# Designing an antibody Fv against a Bacteroidaceae DUF4248 domain-containing protein

Target sequence: MKEEMEKDERFIIRTYEKAELAHLYNPNMPLVSAMRKLRAWIRRNRQLTDALTATGENKRDHSYTPRQVSLIVAVLGEP

Starting Fv: VH: EVQLVQSGPELKKPGASVKVSCKASGYTFTSGDINWVRQAPGQGLEWMGWINTRTYKPTYADDFKGRFVFSLDTSVSTAYLQISSLKAEDTAVYYCERGEATSNWGQGTLVTVSS VL: DIQVTQSPSSLSASVGDRVTITCITSTDIGEDLNWYQQKPGKVPKLLISGGEFLEPGVPSRFSGSGSGTDFTLTISSLQPEDVATYYCLQEDDSPETFGQGTKVEIK

Here is the predicted structure of the unmutated complex.
């Protein structure tokens, strides 16, 4: 039986499911809404949008790569 | 607090040039775009384009390719709009806007072009 | 370029009325539409991003809906301080395009 991990408030750069990252940014809304809101925030910043497109980010992807997460956090701040 | 503070109103004659400044504070200037928006007196908003604050690369809407130049001085967190060969139809309020998770607008700069 | 047709151009309503403003785009833009409010003599203010998300400090009587080509801004109960011109902006593709604006007045 794995022990439940102690809460760690430090954010780390790694692969995140898109829903996972969206939840971290907006924990008090439904997951679909959180994902749409994160996308809306990203789209408001064209240099971020262009940078993500250059990494090959696809709207059908279920996760962000560590590089993509780094780009997002550099603009939006850590969740 | 995020602020965009623009330079004061300008009165110019046709054929002159003007340079509008937009000084940003309260955030890392290179973390987001600066957009430029025009509003002629009594008219709607018109998107002019944006400048990438990391690469210095501007993008212009078609009607603003030519006489309109976006530039930056990142050492003082300032974006610029330069308009050359001013025409009467350039009379408008020019806004800068930070396109981030929250929207922040400059107070606008009235440029008046008259004989 | 993506055309954005906003309607009506103006409207006059009583305090407490439900007000609906629409934007129709020439192509499917997903949810990439923002709504702005510009009160007389003031700078524009972002109300709604991504078609539906209220910005901090925006009263809950404002709501946005729609996706694809048809988008709606609703004011559930018009207040005197809501007298303004409202603009939508598509940001799906460059150049970004404002609607023509809707002037809202109290009769």
């Amino acid at each position: 039986m794995k022990e439940e991990m102690e809460k760690d408030e430090r954010f780390i750069i790694r692969t995140y499911e898109k829903a996972e990252l969206a939840h971290l940014y907006n924990p008090n809304m439904p997951l679909v809404s959180a994902m749409r809101k994160l996308r809306a925030w990203i789209r408001r910043n064209r240099q971020l949008t262009d940078a993500l497109t250059a990494t090959g980010e696809n709207k059908r992807d279920h996760s962000y790569t560590p590089r993509q997460v780094s780009l997002i956090v550099a603009v939006l701040g850590e969740p | 607090e995020v602020q965009l503070v623009q330079s004061g109103p300008e009165l110019k004659k046709p054929g002159a040039s003007v340079k509008v400044s937009c000084k940003a504070s309260g955030y890392t200037f290179t973390s987001g775009d600066i957009n430029w928006v025009r509003q002629a007196p009594g008219q709607g908003l018109e998107w002019m384009g944006w400048i990438n604050t990391r690469t210095y690369k501007p993008t212009y809407a078609d009607d603003f390719k030519g006489r309109f130049v976006f530039s930056l001085d990142t050492s003082v967190s300032t974006a610029y709009l330069q308009i050359s060969s001013l025409k009467a139809e350039d009379t408008a309020v020019y806004y800068c806007e930070r396109g981030e998770a929250t929207s922040n607008w400059g107070q606008g700069t009235l440029v008046t072009v008259s004989s | 370029d993506i055309q954005v047709t906003q309607s009506p151009s103006s409207l006059s309503a009583s305090v407490g009325d439900r007000v609906t403003i629409t934007c129709i785009t020439s192509t499917d833009i997903g949810e990439d539409l923002n709504w702005y409010q510009q009160k007389p003599g003031k700078v524009p203010k972002l109300l709604i991003s991504g078609g539906e998300f209220l910005e901090p400090g925006v009263p809950s009587r404002f709501s946005g809906s729609g996706s694809g080509t048809d988008f709606t801004l609703t004011i559930s109960s018009l207040q005197p301080e809501d007298v303004a011109t409202y603009y939508c902006l598509q940001e799906d593709d460059s150049p970004e395009t404002f609607g023509q604006g809707t002037k809202v007045e109290i009769k």

The target site is mostly helical, spanning Ser33 to Asp50 and Ala74 to Leu76, and is rich in arginine. Binder residues carry H: (heavy chain) or L: (light chain) and are numbered sequentially along each chain; target residues have no prefix.

All structures and outcomes here are computed, not measured. Each candidate is made from and compared with the reference, the best design so far.

## The heavy loops and CDR-L2

Should I expect H:E100K with L:G50Q to leave binding intact, or change it?

Result: Predicted binding changes for the worse. Neither this candidate nor the starting Fv docks convincingly, so contacts cannot explain why.

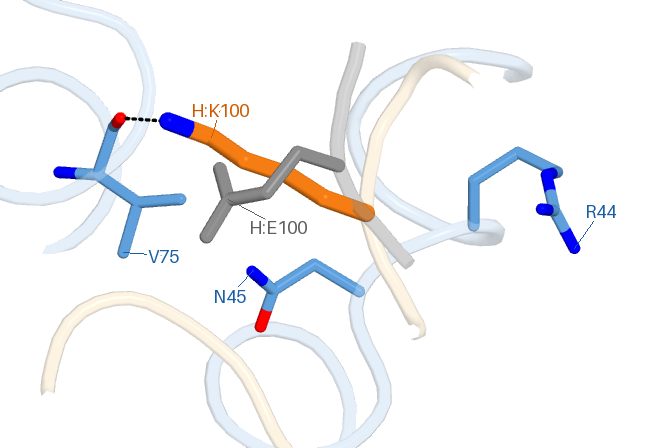
H:E100K, with the old side chain gray, the new one orange, and target Arg44, Asn45 and Val75 blue. The close-ups each come from a single predicted structure, whose polar contacts are dashed; the text counts only contacts that most of the models share.

Is the candidate with H:S31N, H:E100N and H:A101Y worse at binding than the reference?

Result: No, it is predicted to be far better, and becomes the reference. A defined complex emerges. H:Asn31 hydrogen-bonds to Asn45 and the Ala74 backbone, the H:Asn100 backbone bonds to Arg44, and H:Tyr101 rests against hydrophobic Trp41 and Leu76. Polar anchors beside a buried ring plausibly fix the orientation, though no replacement can be credited alone.

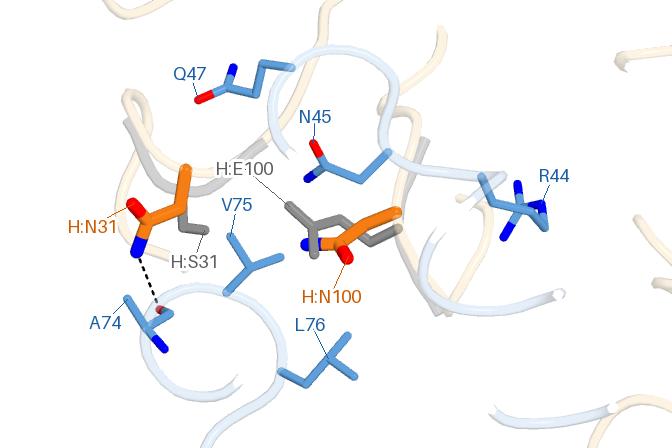
H:E100N and H:S31N with target Arg44, Asn45, Gln47 and Ala74 to Leu76.

Do H:G99Y, L:F53D and L:D93V weaken the interaction?

Result: Yes, the modelled interaction weakens greatly, leaving no reliable placement. L:Phe53 lies against Ser33, Arg36 and Lys37, and aspartate probably cannot cover their aliphatic portions as a ring does. H:Gly99 and L:Asp93 only graze the target, but replacing them may also contribute.

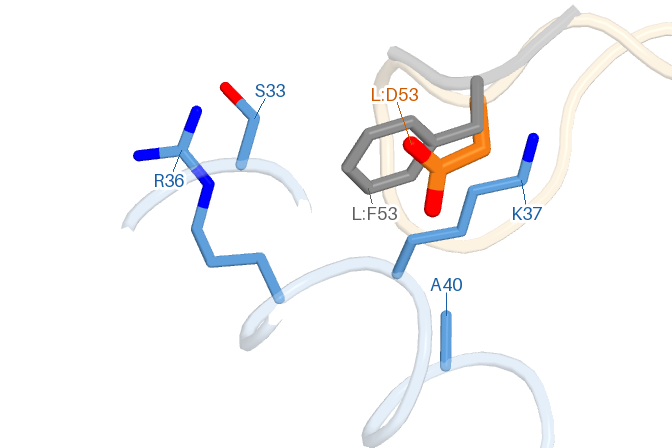
L:F53D laid onto the reference pose, with target Ser33, Arg36, Lys37 and Ala40.

## Around Arg44

How would you characterise the impact of H:N52L, H:N100W and L:E91Y on the bound state?

Result: The computed bound state is strongly destabilised and loses its definition. In the reference, H:Asn100 and L:Glu91 both meet Arg44, while H:Asn52 merely brushes Gln47. Large aromatic side chains may crowd the arginine.

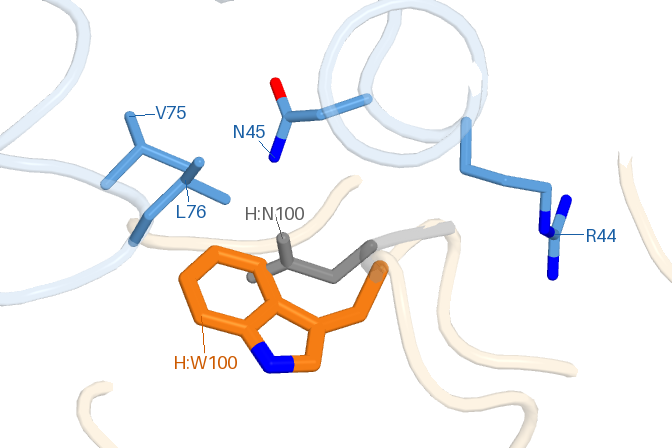
H:N100W with target Arg44, Asn45, Val75 and Leu76.

Should I expect H:G99Y with H:Y101W to change binding?

Result: Yes, predicted binding worsens. H:Trp101 keeps the Trp41 and Leu76 packing, and both new residues engage Arg44. However, H:Asp33 loses contacts with Asn45 and Gln47, and H:Trp50 leaves Gln47. These losses apparently outweigh new hydrogen bonds from H:Asn52 and H:Asn100.

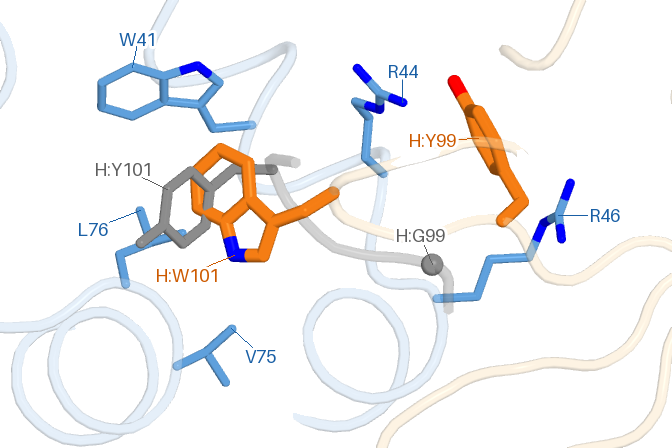
H:Y101W and H:G99Y with target Trp41, Arg44, Arg46, Val75 and Leu76.

Is the candidate with H:T102Y, L:D32E and L:E91L a poorer binder than the reference?

Result: Yes, it is predicted to be far poorer, with no dependable docking. L:Asp32 forms salt bridges with Arg39 and Arg43, which a longer glutamate might misalign. Leucine removes a negative charge beside Arg44, and tyrosine might disturb the H:Thr102 backbone bond to that same arginine.

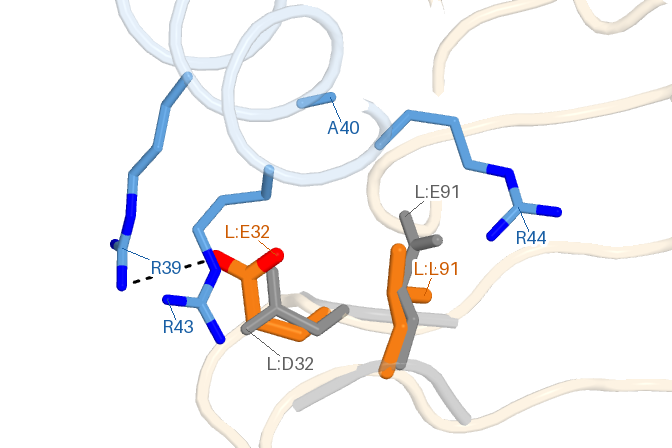
L:D32E and L:E91L with target Arg39, Ala40, Arg43 and Arg44.

Do H:G99Q and H:S103I weaken the interaction?

Result: Yes, the predicted interaction weakens sharply, and the orientation becomes uncertain. Both original residues are small and only skim Arg44, so lost contacts explain little. Their replacements may lack room or reshape the loop.

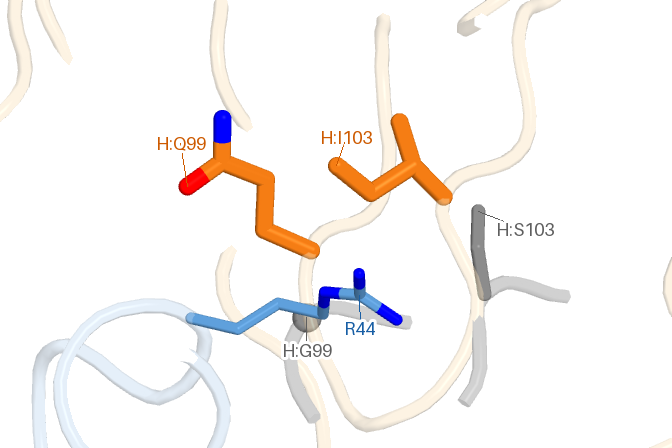
H:G99Q and H:S103I with target Arg44.

How do H:G99L and H:Y101W affect the bound state?

Result: The modelled bound state is destabilised. H:Trp101 again covers Trp41 and Leu76, and H:Leu99 leans on Arg44, but that arginine loses its H:Glu97 salt bridge and its backbone-to-backbone bond with H:Asn100. Added packing seems a poor trade for these polar contacts.

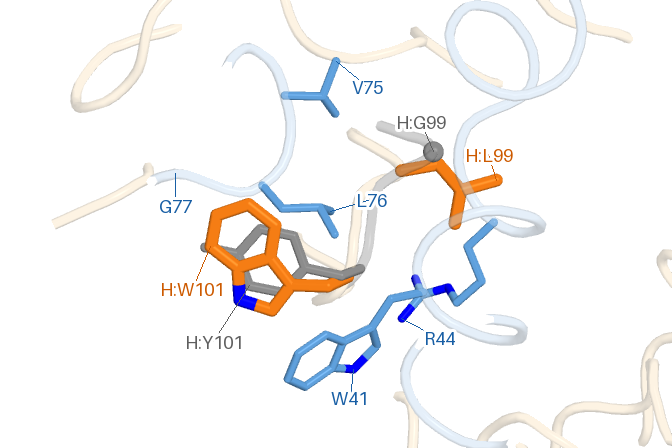
H:Y101W and H:G99L with target Trp41, Arg44 and Val75 to Gly77.

## From Arg43 to Gln47

Should I expect H:G32S with L:G51A to leave binding intact?

Result: No, predicted binding improves greatly, and this becomes the reference. H:Ser32 stays marginal to Asn45 and Gln47, and L:Ala51 has no lasting target contact. Elsewhere, Gln47 exchanges an H:Asp33 hydrogen bond for backbone bonds from H:Thr30 and H:Thr53, plus packing from H:Asn52. Replacing flexible glycines may help indirectly by settling the loops.

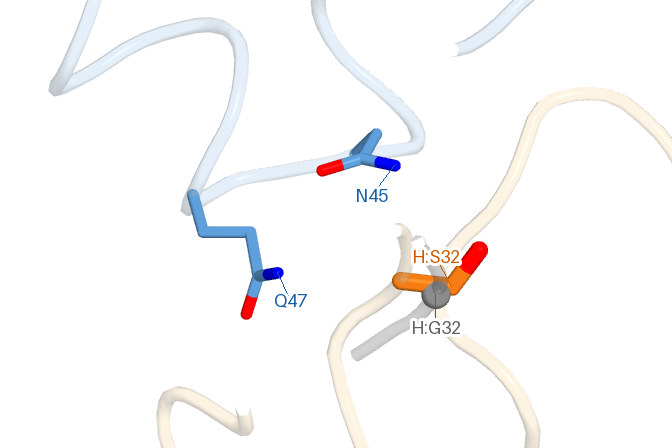
H:G32S with target Asn45 and Gln47.

Is the candidate with H:E97H and L:E91D worse at binding than the reference?

Result: Yes, it is predicted to be much worse. Histidine loses the H:Glu97 salt bridge to Arg44, and the Fv sits differently, with L:Asp91 pairing with Arg43 and Lys59. This suggests that one or both glutamates help hold the original orientation.

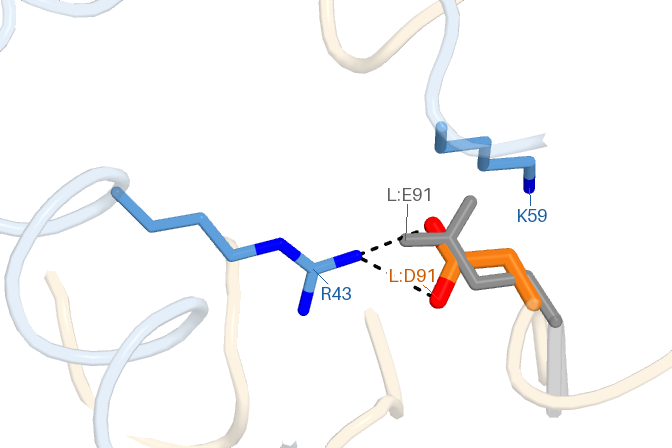
L:E91D with target Arg43 and Lys59, the reference binder laid onto the candidate's pose.

Do H:D33L and H:N100I weaken the interaction?

Result: Yes, the computed interaction weakens substantially. H:Leu33 offers only packing where aspartate bonds to the Arg46 and Gln47 backbone. H:Ile100 meets Val75 but gives up hydrogen bonds to Arg44 and Asn45. New links from L:Tyr36 to Arg44 and L:Asp92 to Arg43 apparently cannot compensate.

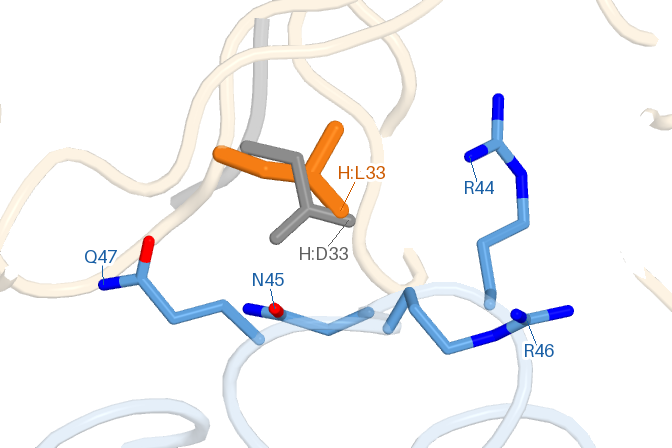
H:D33L with target Arg44 to Gln47.

What impact do H:N52Q, H:T53Y and L:D92P have on the bound state?

Result: The predicted bound state is severely destabilised, with no clear arrangement. H:Asn52 and H:Thr53 hold Gln47, a fit that larger residues may spoil. Proline removes an acid near Arg43 and constrains a backbone that hydrogen-bonds to it.

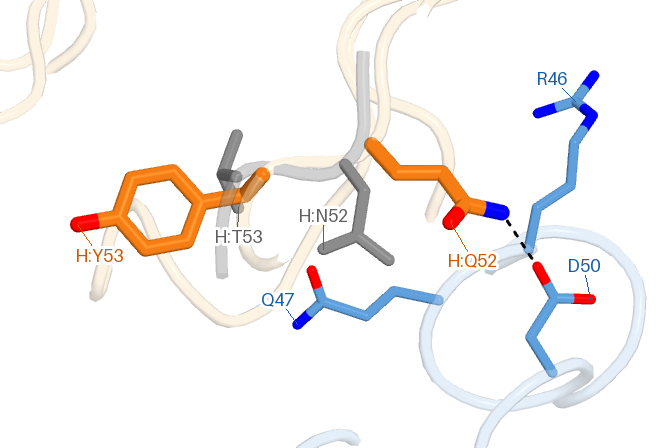
H:N52Q and H:T53Y with target Arg46, Gln47 and Asp50.

## The Trp41 and Leu76 patch

Should I expect H:N52F with H:Y101A to leave binding intact, or change it?

Result: Predicted binding stays about the same, and the reference is kept. H:Ala101 retains Trp41 but loses Leu76, while H:Phe52 spreads across Arg46, Gln47 and Asp50. Hydrogen bonds to Asn45 and Gln47 also appear, so gains may offset losses.

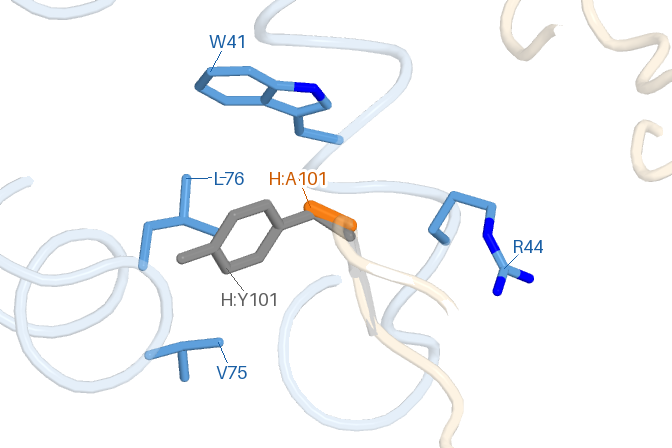
H:Y101A with target Trp41, Arg44, Val75 and Leu76.

Does the candidate with H:G99P, H:Y101T and L:E52K bind less well than the reference?

Result: Yes, it is expected to bind far less well. L:Lys52 turns a salt bridge with Arg36 into likely repulsion. Hydrogen bonds from H:Asn100 to Arg44 and Asn45 are lost, perhaps because proline bends the loop, as is the L:Glu91 bond to Arg43. H:Thr101 still reaches Trp41 and Leu76.

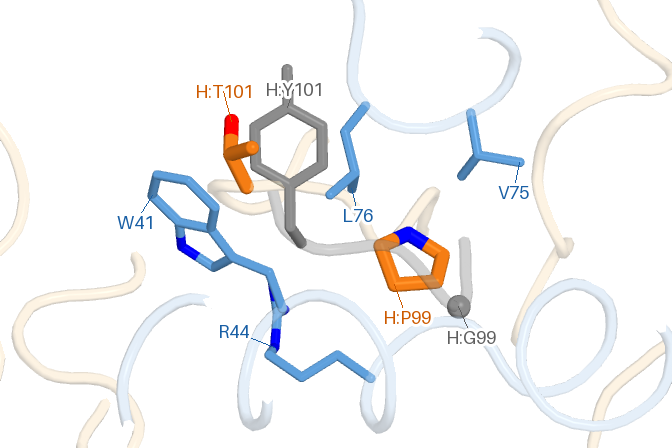
H:Y101T and H:G99P with target Trp41, Arg44, Val75 and Leu76.

## Beside Asn45 and Arg46

Do H:D33G and L:S94T weaken the interaction?

Result: No, the modelled interaction tightens, and this becomes the reference. Glycine gives up the aspartate's contacts, but H:Ser32 and the H:Gly99 backbone now bond to Asn45, possibly using the freed space. L:Thr94, with its extra methyl, lies against Arg46. H:Asp33 thus appears dispensable here, suggesting that the earlier H:D33L candidate suffers from leucine's bulk or from losing H:Asn100.

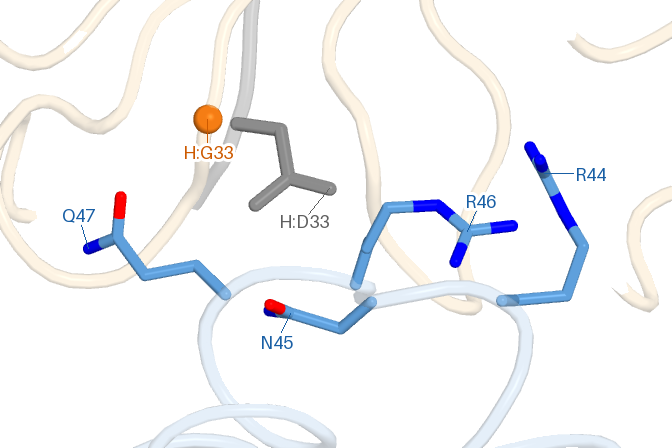
H:D33G with target Arg44 to Gln47.

## The whole interface

This last candidate is the best overall, with predicted binding far better than the start. It carries H:S31N, H:G32S, H:D33G, H:E100N, H:A101Y, L:G51A and L:S94T.

Final Fv: VH: EVQLVQSGPELKKPGASVKVSCKASGYTFTNSGINWVRQAPGQGLEWMGWINTRTYKPTYADDFKGRFVFSLDTSVSTAYLQISSLKAEDTAVYYCERGNYTSNWGQGTLVTVSS VL: DIQVTQSPSSLSASVGDRVTITCITSTDIGEDLNWYQQKPGKVPKLLISGAEFLEPGVPSRFSGSGSGTDFTLTISSLQPEDVATYYCLQEDDTPETFGQGTKVEIK

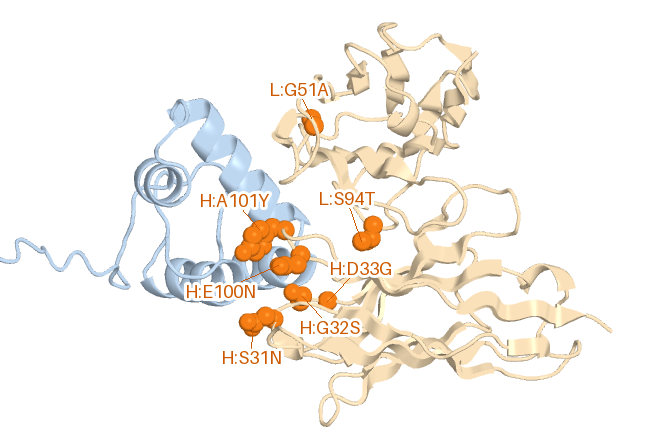
The final complex, target pale blue and binder pale orange, with side chains that differ from the start as orange spheres.

Because replacements come in groups, preferences at single positions are inferences. The predictions favor acids facing the target's arginines: H:Glu97 and L:Glu91 at Arg44, L:Asp32 at Arg39 and Arg43, L:Asp92 at Arg43, L:Glu52 at Arg36, and L:Glu96 at Arg46.

They also favor compact polar residues that hydrogen-bond to Arg44, Asn45 or Gln47, namely H:Thr30, H:Asn31, H:Ser32, H:Thr53 and H:Asn100, with H:Gly33 and H:Gly99 leaving room. Aromatic packing comes from L:Phe53, H:Trp50 and H:Tyr101, although alanine can replace the last when H:Phe52 is present.

The predictions argue against enlarging H:Gly99, replacing H:Asn100 with a hydrophobic residue, placing positive charge near Arg36, and trading the polar network around Arg44 for bulk.